# Nanobody design against a FeoA-like domain

The target is the ferrous iron transporter FeoA-like domain-containing protein from Flammeovirga.

Target sequence: MISLDTLPIGVVGIISEFSDKVVGSRLIELGLYPGKRIQVVRKAPFNGGLYIKSDKNAFAIGLTEAKSVFTTTD

Starting nanobody, numbered sequentially along the chain: QVQLQESGGGLVQAGGSLRLSCAGSGRFSDLKYLAWFRQAPGKEREFVSSINIRRGSIVYRDSVKGRFTIARDNAANAVYLQMNSLKPEDTAVYYCAALERGSRNYYWGQGTQVTVSS

In silico complex, binder last:
């Protein structure tokens, strides 16, 4: 497993677990649940966060929050 | 592929409780996740809760946290959803779902109707 902040741009990650339950609950409400496919589309300059997509929806997430989201690349 | 059969749905007054059950036709150990989803009329199917089979970790959507409890019983080869403090907005068809290791998508049971009257 690797954290979302380390997932390379364009690599499909599969959401596995959350180390922060508040972040996890918020992301689940947005449709980002365990088993869901996710990609990083862009990384904002100056550690400003990540632009991620899942299906046809796009989201912004902060780097601190992204460190609490774990993915597999299977 | 494990076959999934839901039961326990019904009509209940707001504030009431129901316990949904999902029986599997095979061993759950080959699964990555067991989960509950739900779909209200005219809405997209939405995630409710899951158990990671290997790690045992549990996740809930925020709107059911503290009211719903997912649990599994390995001896009965079953997963349950205990639903307390039910609200009319919980009205939906509830689906048991599983994700096999290496699979891209969850697969579903037939669903069980839960109707919460005000």

All structures here are predicted, and every stated effect on binding comes from a calculation on the modelled interface rather than from an experiment.

## Serine in place of Leu99

How does the nanobody fare with serine at this CDR3 position?

It ranks lower, so the starting design remains the incumbent, the best so far. Leu99 rests against the target's Gly35, whereas serine, probably too short, makes no lasting contact. New hydrogen bonds from the binder's Tyr33 and Asp62 do not compensate.

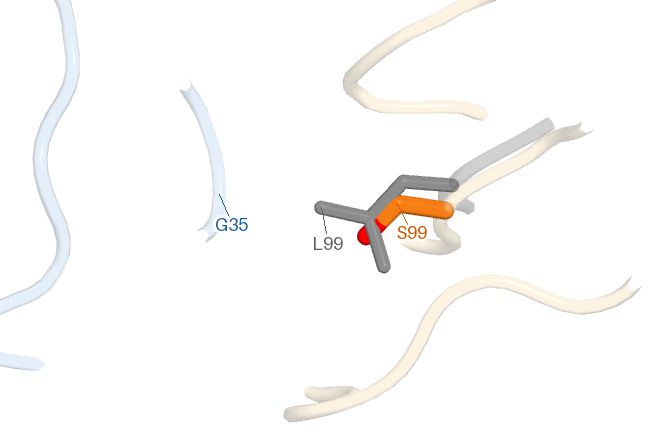
Serine in place of Leu99 near Gly35, with the old side chain gray, the new one orange and target residues blue. These views use one predicted model apiece and draw its polar contacts as dashes; the description keeps to bonds found in a majority of the models.

## Glycine in place of Asn52, lysine in place of Arg55

What do these two CDR2 replacements do together?

The ranking hardly moves, and the incumbent stays. Position 52 has no consistent contact either way. Arg55 forms a salt bridge with the target's Glu17, while lysine only grazes the target's Met1, so that bridge appears dispensable.

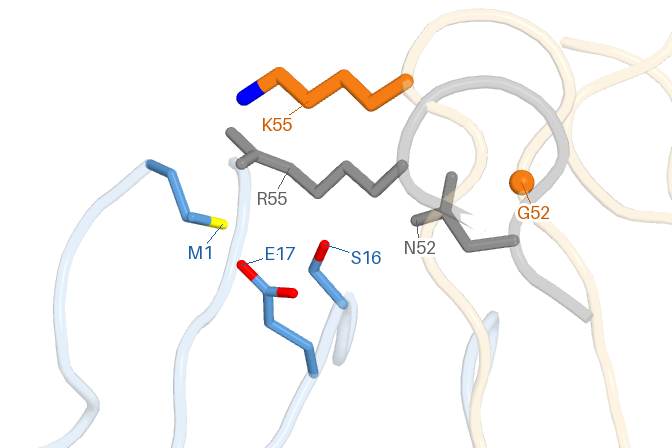
Glycine in place of Asn52 and lysine in place of Arg55, with the target's Met1, Ser16 and Glu17.

## Phenylalanine in place of Tyr106

What happens when this CDR3 tyrosine loses its hydroxyl?

The variant ranks about level and is not kept. Tyr106 lies against the target's Tyr33 and hydrogen-bonds to the backbone of Pro34. Phenylalanine gives up the bond but contacts the target's Tyr33 and Gly35, suggesting that the ring matters more than the hydroxyl.

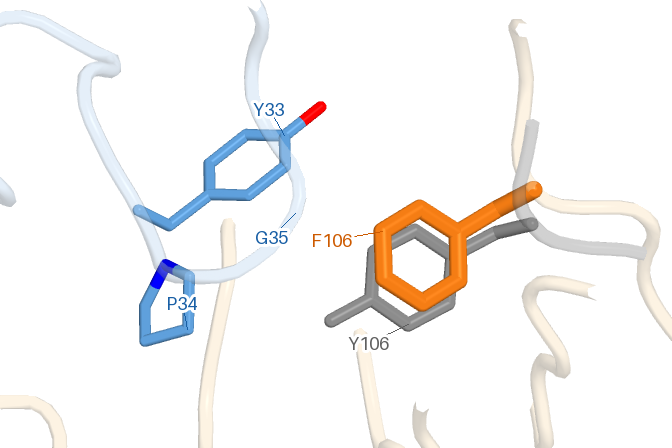
Phenylalanine in place of Tyr106, with the target's Tyr33, Pro34 and Gly35.

## Lysine in place of Ser57, glutamate in place of Arg104

How does adding a charge in CDR2 while reversing one in CDR3 turn out?

The pair underperforms severely in silico and is dropped. Ser57 has no regular contact, and Arg104 leans on the target's Arg37 despite their like charges. Glutamate might seem a natural partner for Arg37, yet no reliable complex is predicted. Either replacement could be responsible.

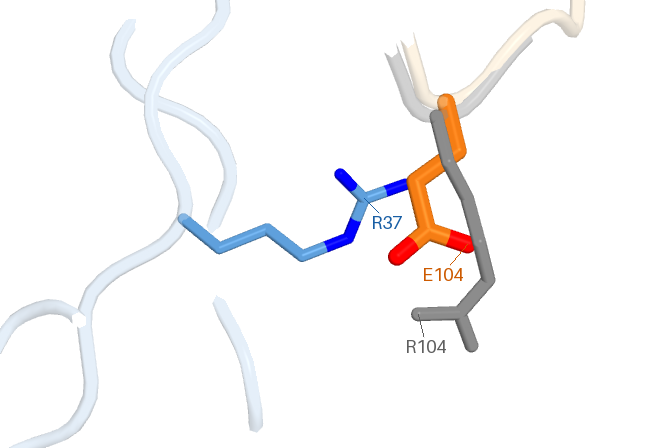
Glutamate in place of Arg104 near the target's Arg37, overlaid on the earlier design's pose.

## Glutamine in place of Tyr33, valine in place of Ser50, lysine in place of Ser57

What follows from one replacement in CDR1 and two in CDR2?

This design ranks far lower, leaving the incumbent in place. The binder's Tyr33 covers the target's Pro34 and Gly35 and hydrogen-bonds to the backbone of Ser16. Ser50 only brushes Pro34, and Ser57 has no stable partner. Losing the ring may hurt, but the variant's placement is uncertain and the three effects cannot be separated.

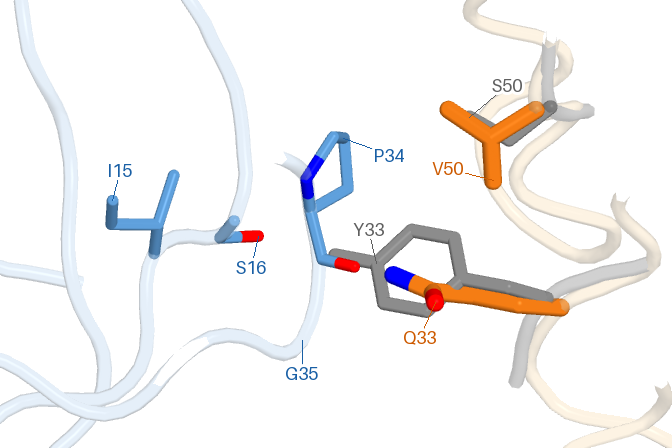
Glutamine in place of Tyr33 and valine in place of Ser50, overlaid on the earlier pose with the target's Ile15, Ser16, Pro34 and Gly35.

## Proline in place of Arg104, valine in place of Tyr106

How does this doubly altered CDR3 compare?

It underperforms by a wide margin in silico and is discarded. The original residues contact the target's Arg37, Tyr33 and Pro34, but the variant has no dependable binding geometry. Proline restricts the backbone and valine lacks a ring, and either could be costly.

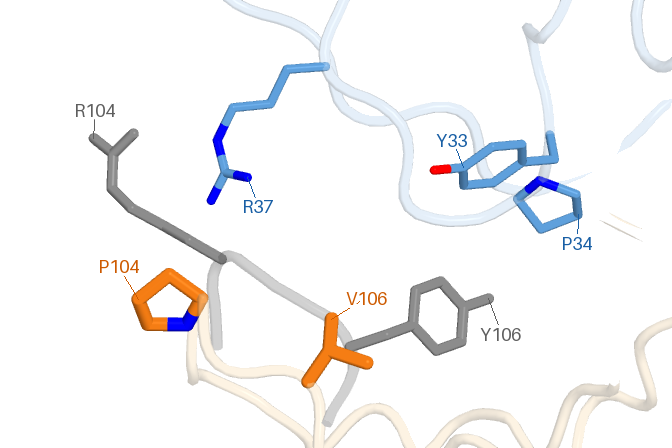
Proline in place of Arg104 and valine in place of Tyr106, overlaid on the earlier pose with the target's Tyr33, Pro34 and Arg37.

## Glutamine in place of Leu99

What does a longer polar side chain do at this CDR3 site?

The ranking is essentially unchanged, and leucine stays. Glutamine preserves the contact with the target's Gly35 and adds a hydrogen bond to its backbone, while the binder's Arg104 picks up the target's Val12 and Ile14. Set beside serine, this suggests that reach matters more than polarity.

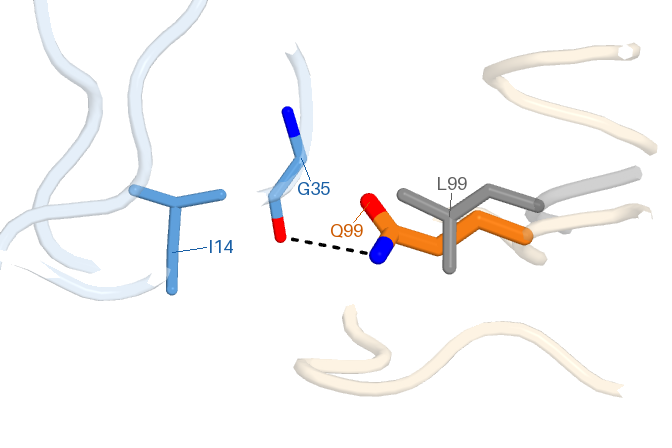
Glutamine in place of Leu99, with the target's Ile14 and Gly35.

## Aspartate in place of Asn52, proline in place of Leu99

What comes of an acid in CDR2 combined with a proline in CDR3?

The combination ranks much lower and is set aside. Asn52 has no persistent contact, Leu99 meets the target's Gly35, and the variant cannot be placed with confidence. Proline may distort the loop, though aspartate's charge could also contribute.

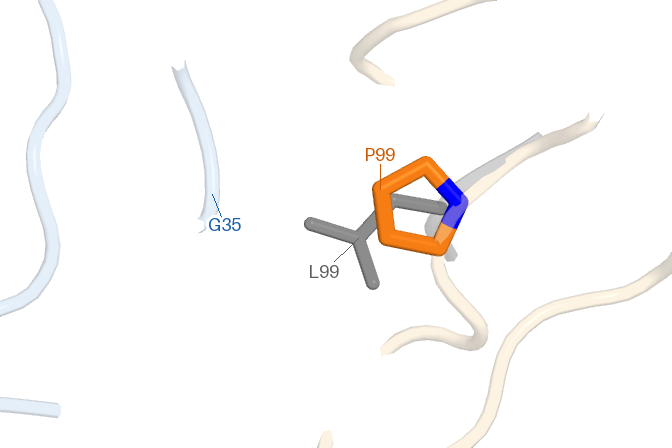
Proline in place of Leu99 near the target's Gly35, overlaid on the earlier pose.

## Arginine in place of Lys32, tyrosine in place of Leu99

How do larger side chains in CDR1 and CDR3 perform?

They outperform the start in silico, and this design becomes the incumbent. Lys32 scarcely reaches the target's Thr72, whereas arginine hydrogen-bonds to it and forms a salt bridge with Asp74. Tyrosine maintains the contact with Gly35, and the binder's Ser57 gains a hydrogen bond to the target's Glu17. The credit belongs to the pair.

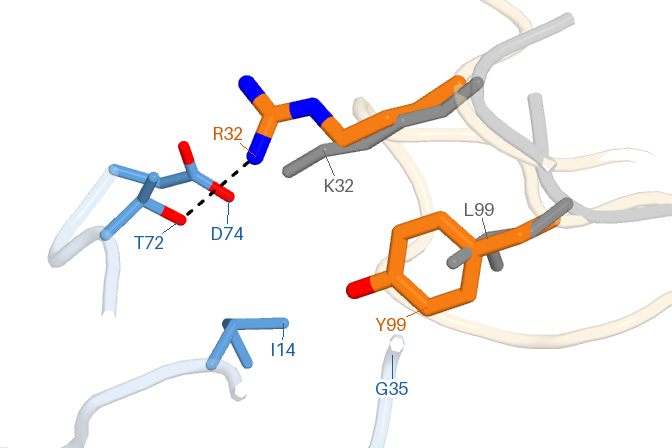
Arginine in place of Lys32 and tyrosine in place of Leu99, with the target's Ile14, Gly35, Thr72 and Asp74.

## Leucine in place of Tyr106

What is the effect of an aliphatic side chain at this CDR3 position?

The design ranks far lower, so tyrosine is retained. No trustworthy arrangement emerges to replace tyrosine's contacts with the target's Tyr33 and Pro34. Since phenylalanine is tolerated, the site seems to need a flat aromatic ring rather than just a hydrophobic group.

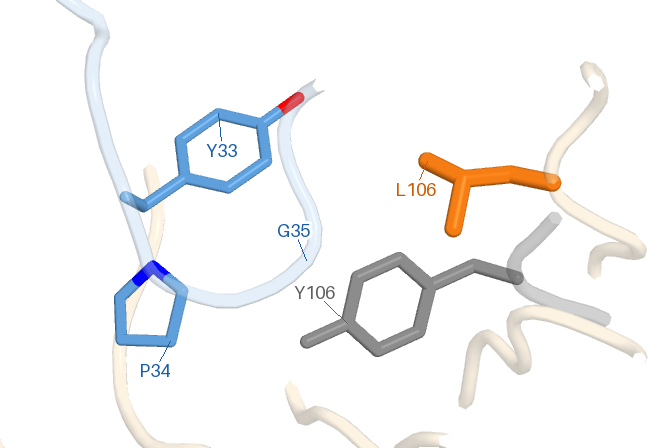
Leucine in place of Tyr106, with the target's Tyr33, Pro34 and Gly35.

## Threonine in place of Tyr99

How does a small, branched residue fare here in CDR3?

Threonine underperforms in silico and is not adopted. Tyrosine lies against the target's Gly35, but threonine, like serine, holds no contact. Glycine leaves the backbone exposed, and reaching it apparently takes a longer side chain.

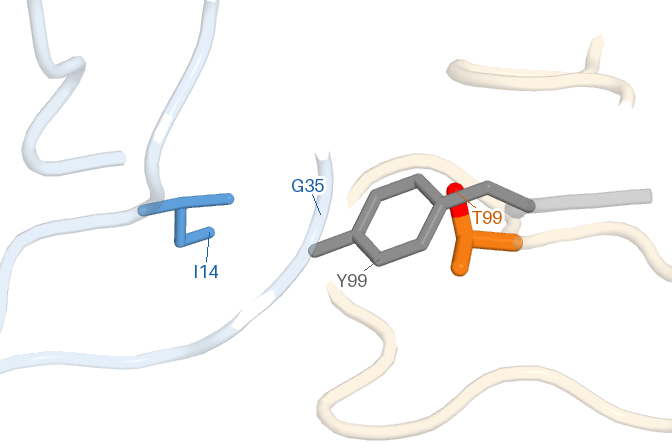
Threonine in place of Tyr99, with the target's Ile14 and Gly35.

## Phenylalanine in place of Tyr33

What happens when the binder's CDR1 tyrosine loses its hydroxyl?

The variant ranks higher and takes over as incumbent. Tyrosine's hydrogen bonds to the target's Ser16 and Ile15 backbone disappear, but phenylalanine fits against Ser16, Pro34 and Gly35. The binder's Arg55 and Arg61 also gain contact with the target's Met1 and Ile28, respectively. Those hydrogen bonds may not repay the cost of removing water from the hydroxyl.

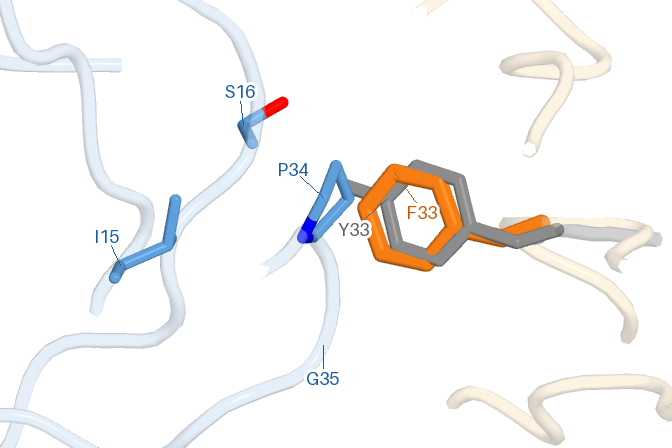
Phenylalanine in place of the binder's Tyr33, with the target's Ile15, Ser16, Pro34 and Gly35.

## Lysine in place of Ser50

What does a long, charged side chain do at this CDR2 site?

It underperforms heavily in silico, and serine stays. Ser50 sits just within reach of the target's Pro34, and with lysine no convincing complex is predicted. Lysine may crowd this largely nonpolar patch or bury an unpaired charge.

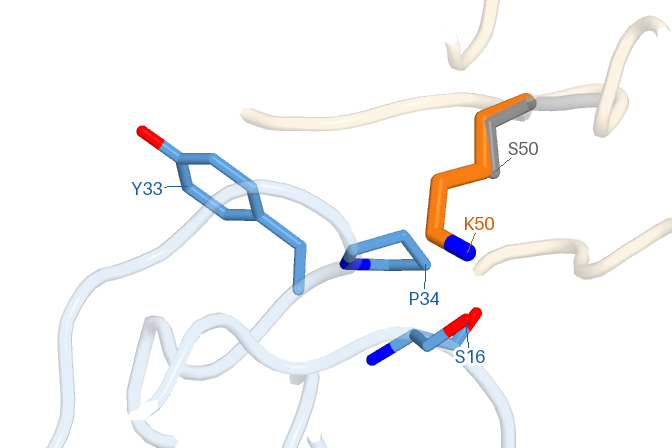
Lysine in place of Ser50, overlaid on the earlier pose with the target's Ser16, Tyr33 and Pro34.

## Tyrosine in place of Val59

How does an aromatic residue compare at this CDR2 position?

Tyrosine outperforms valine in silico and is carried forward. Valine contacts the target's Phe18, Ile28 and Pro34. Tyrosine keeps these, extends to Glu17, and hydrogen-bonds to Glu17 and the Phe18 backbone, plausibly suiting a hydrophobic patch with a polar rim. The binder's Asn52 also bonds to Glu17. Its Arg61 loses contact with Ile28, and its Asp62 trades packing against Ser25 for a backbone hydrogen bond with the like-charged Glu29.

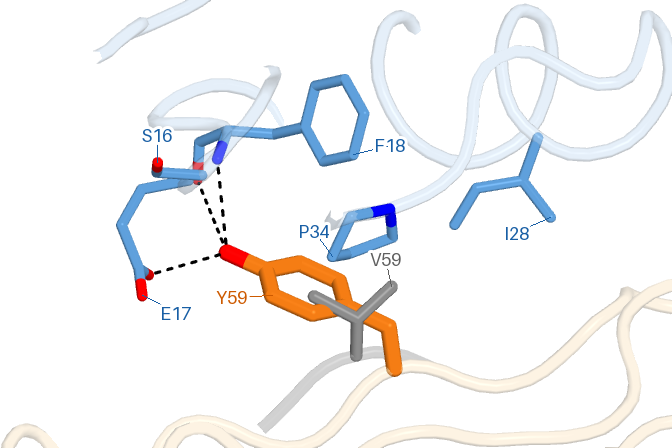
Tyrosine in place of Val59, with the target's Glu17, Phe18, Ile28 and Pro34.

## Leucine in place of Ile58

What does moving the branch point of this CDR2 side chain do?

The two designs rank about equally, so the incumbent stands. Neither residue engages the target consistently, which fits the lack of effect.

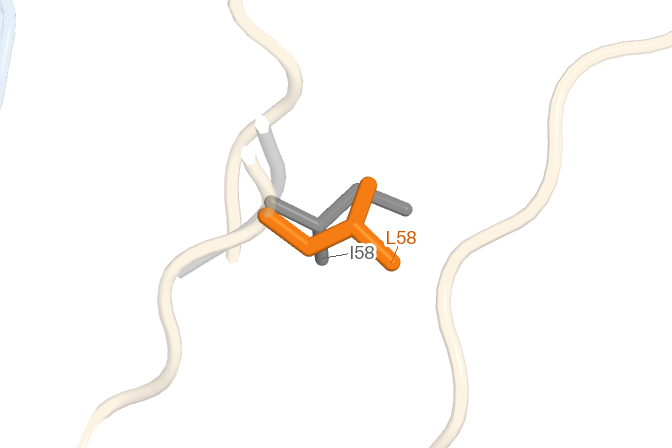
Leucine in place of Ile58, with no target residue near enough to be drawn.

## Phenylalanine in place of Leu31, valine in place of Ile53, phenylalanine in place of Ser103

What results from one replacement in each CDR?

The trio ranks higher and becomes the new incumbent. Positions 31 and 53 make no sustained contact before or after, and position 103 only skims the target's Arg37 either way. The contacts do not explain the gain, and no single replacement can be credited.

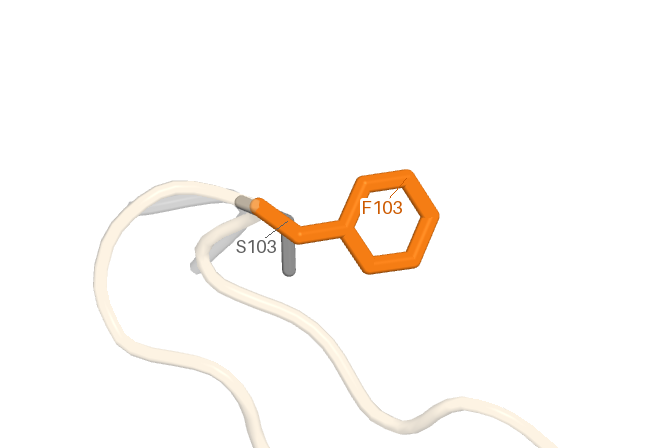
Phenylalanine in place of Ser103, with no target residue near enough to be drawn.

## Isoleucine in place of Arg55

How does the design respond to removing this CDR2 charge?

It ranks about where the incumbent does, and arginine is kept. Arg55 now rests against the target's Met1 and Glu17, whereas isoleucine meets only Glu17. The binder's Asn52 adds packing against Glu17, and its Arg101 loses the target's Asp74. A positive charge seems optional here.

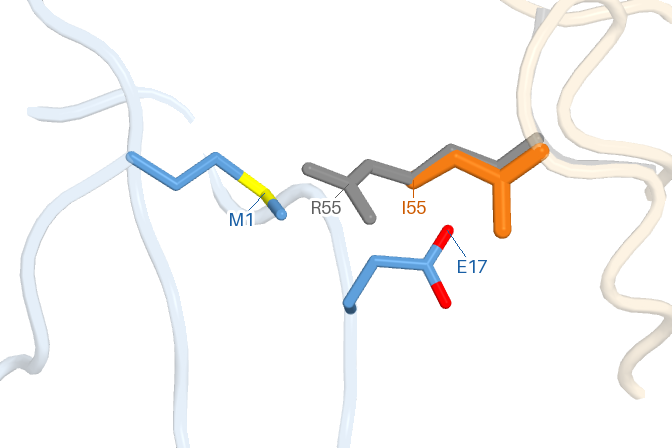
Isoleucine in place of Arg55, with the target's Met1 and Glu17.

## Isoleucine in place of Ser57

What does a hydrophobic side chain do at this CDR2 position?

The ranking holds roughly steady, and serine remains. Isoleucine substitutes packing for serine's hydrogen bond to the target's Glu17, and the binder's Asn52 and Tyr59 lose their bonds to it too. However, Arg55 leaves the target's Met1 and forms a salt bridge with Glu17, while Tyr99 hydrogen-bonds to the target's Asp74. These changes appear to balance.

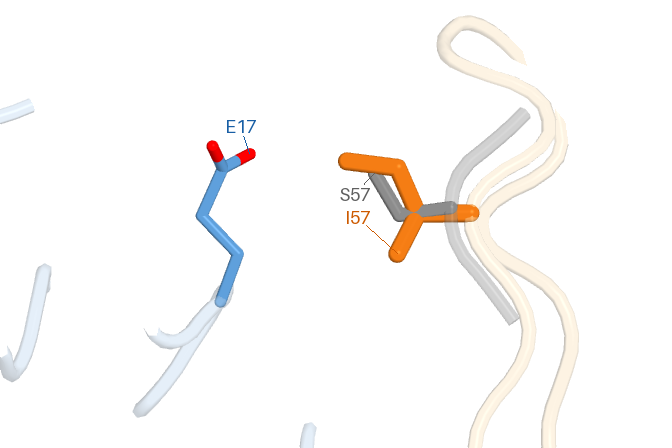
Isoleucine in place of Ser57, with the target's Glu17.

## What the target wants from a binder

The best design carries Phe31, Arg32, Phe33, Val53, Tyr59, Tyr99 and Phe103. It ranks far higher than the start, and its interface is predicted with confidence.

Final sequence: QVQLQESGGGLVQAGGSLRLSCAGSGRFSDFRFLAWFRQAPGKEREFVSSINVRRGSIYYRDSVKGRFTIARDNAANAVYLQMNSLKPEDTAVYYCAAYERGFRNYYWGQGTQVTVSS

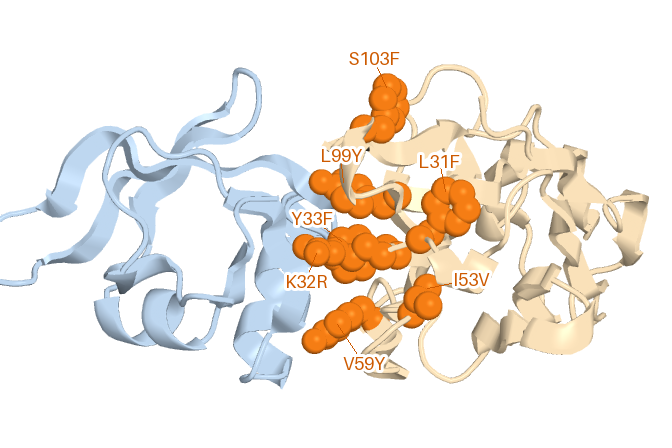
The final complex, with the target pale blue, the binder pale orange and side chains that differ from the start as orange spheres.

The predictions favor aromatic rings around the target's Tyr33, Pro34 and Gly35. In the binder, this means phenylalanine at 33, tyrosine or phenylalanine at 106, and tyrosine at 59, which also reaches the target's Glu17, Phe18 and Ile28. Position 99 does best with a side chain long enough to meet Gly35. The framework's Phe37 and Phe47 add to this central packing, though neither is varied here.

Polar contacts surround that core. The binder's Arg32, introduced together with Tyr99, engages the target's Thr72 and Asp74, while framework Arg61 pairs with Glu29, and Asp62 and Lys65 hydrogen-bond to Ser25. Binder positions 55 and 57, near the target's Glu17, can each accept isoleucine with little predicted change.

The predictions argue against serine or threonine at 99, leucine at 106 and lysine at 50. Proline at 99 or 104, glutamate at 104, lysine at 57, glutamine at 33, valine at 50 or 106 and aspartate at 52 appear only in combinations that rank far lower, so they warrant caution although their individual effects are unknown.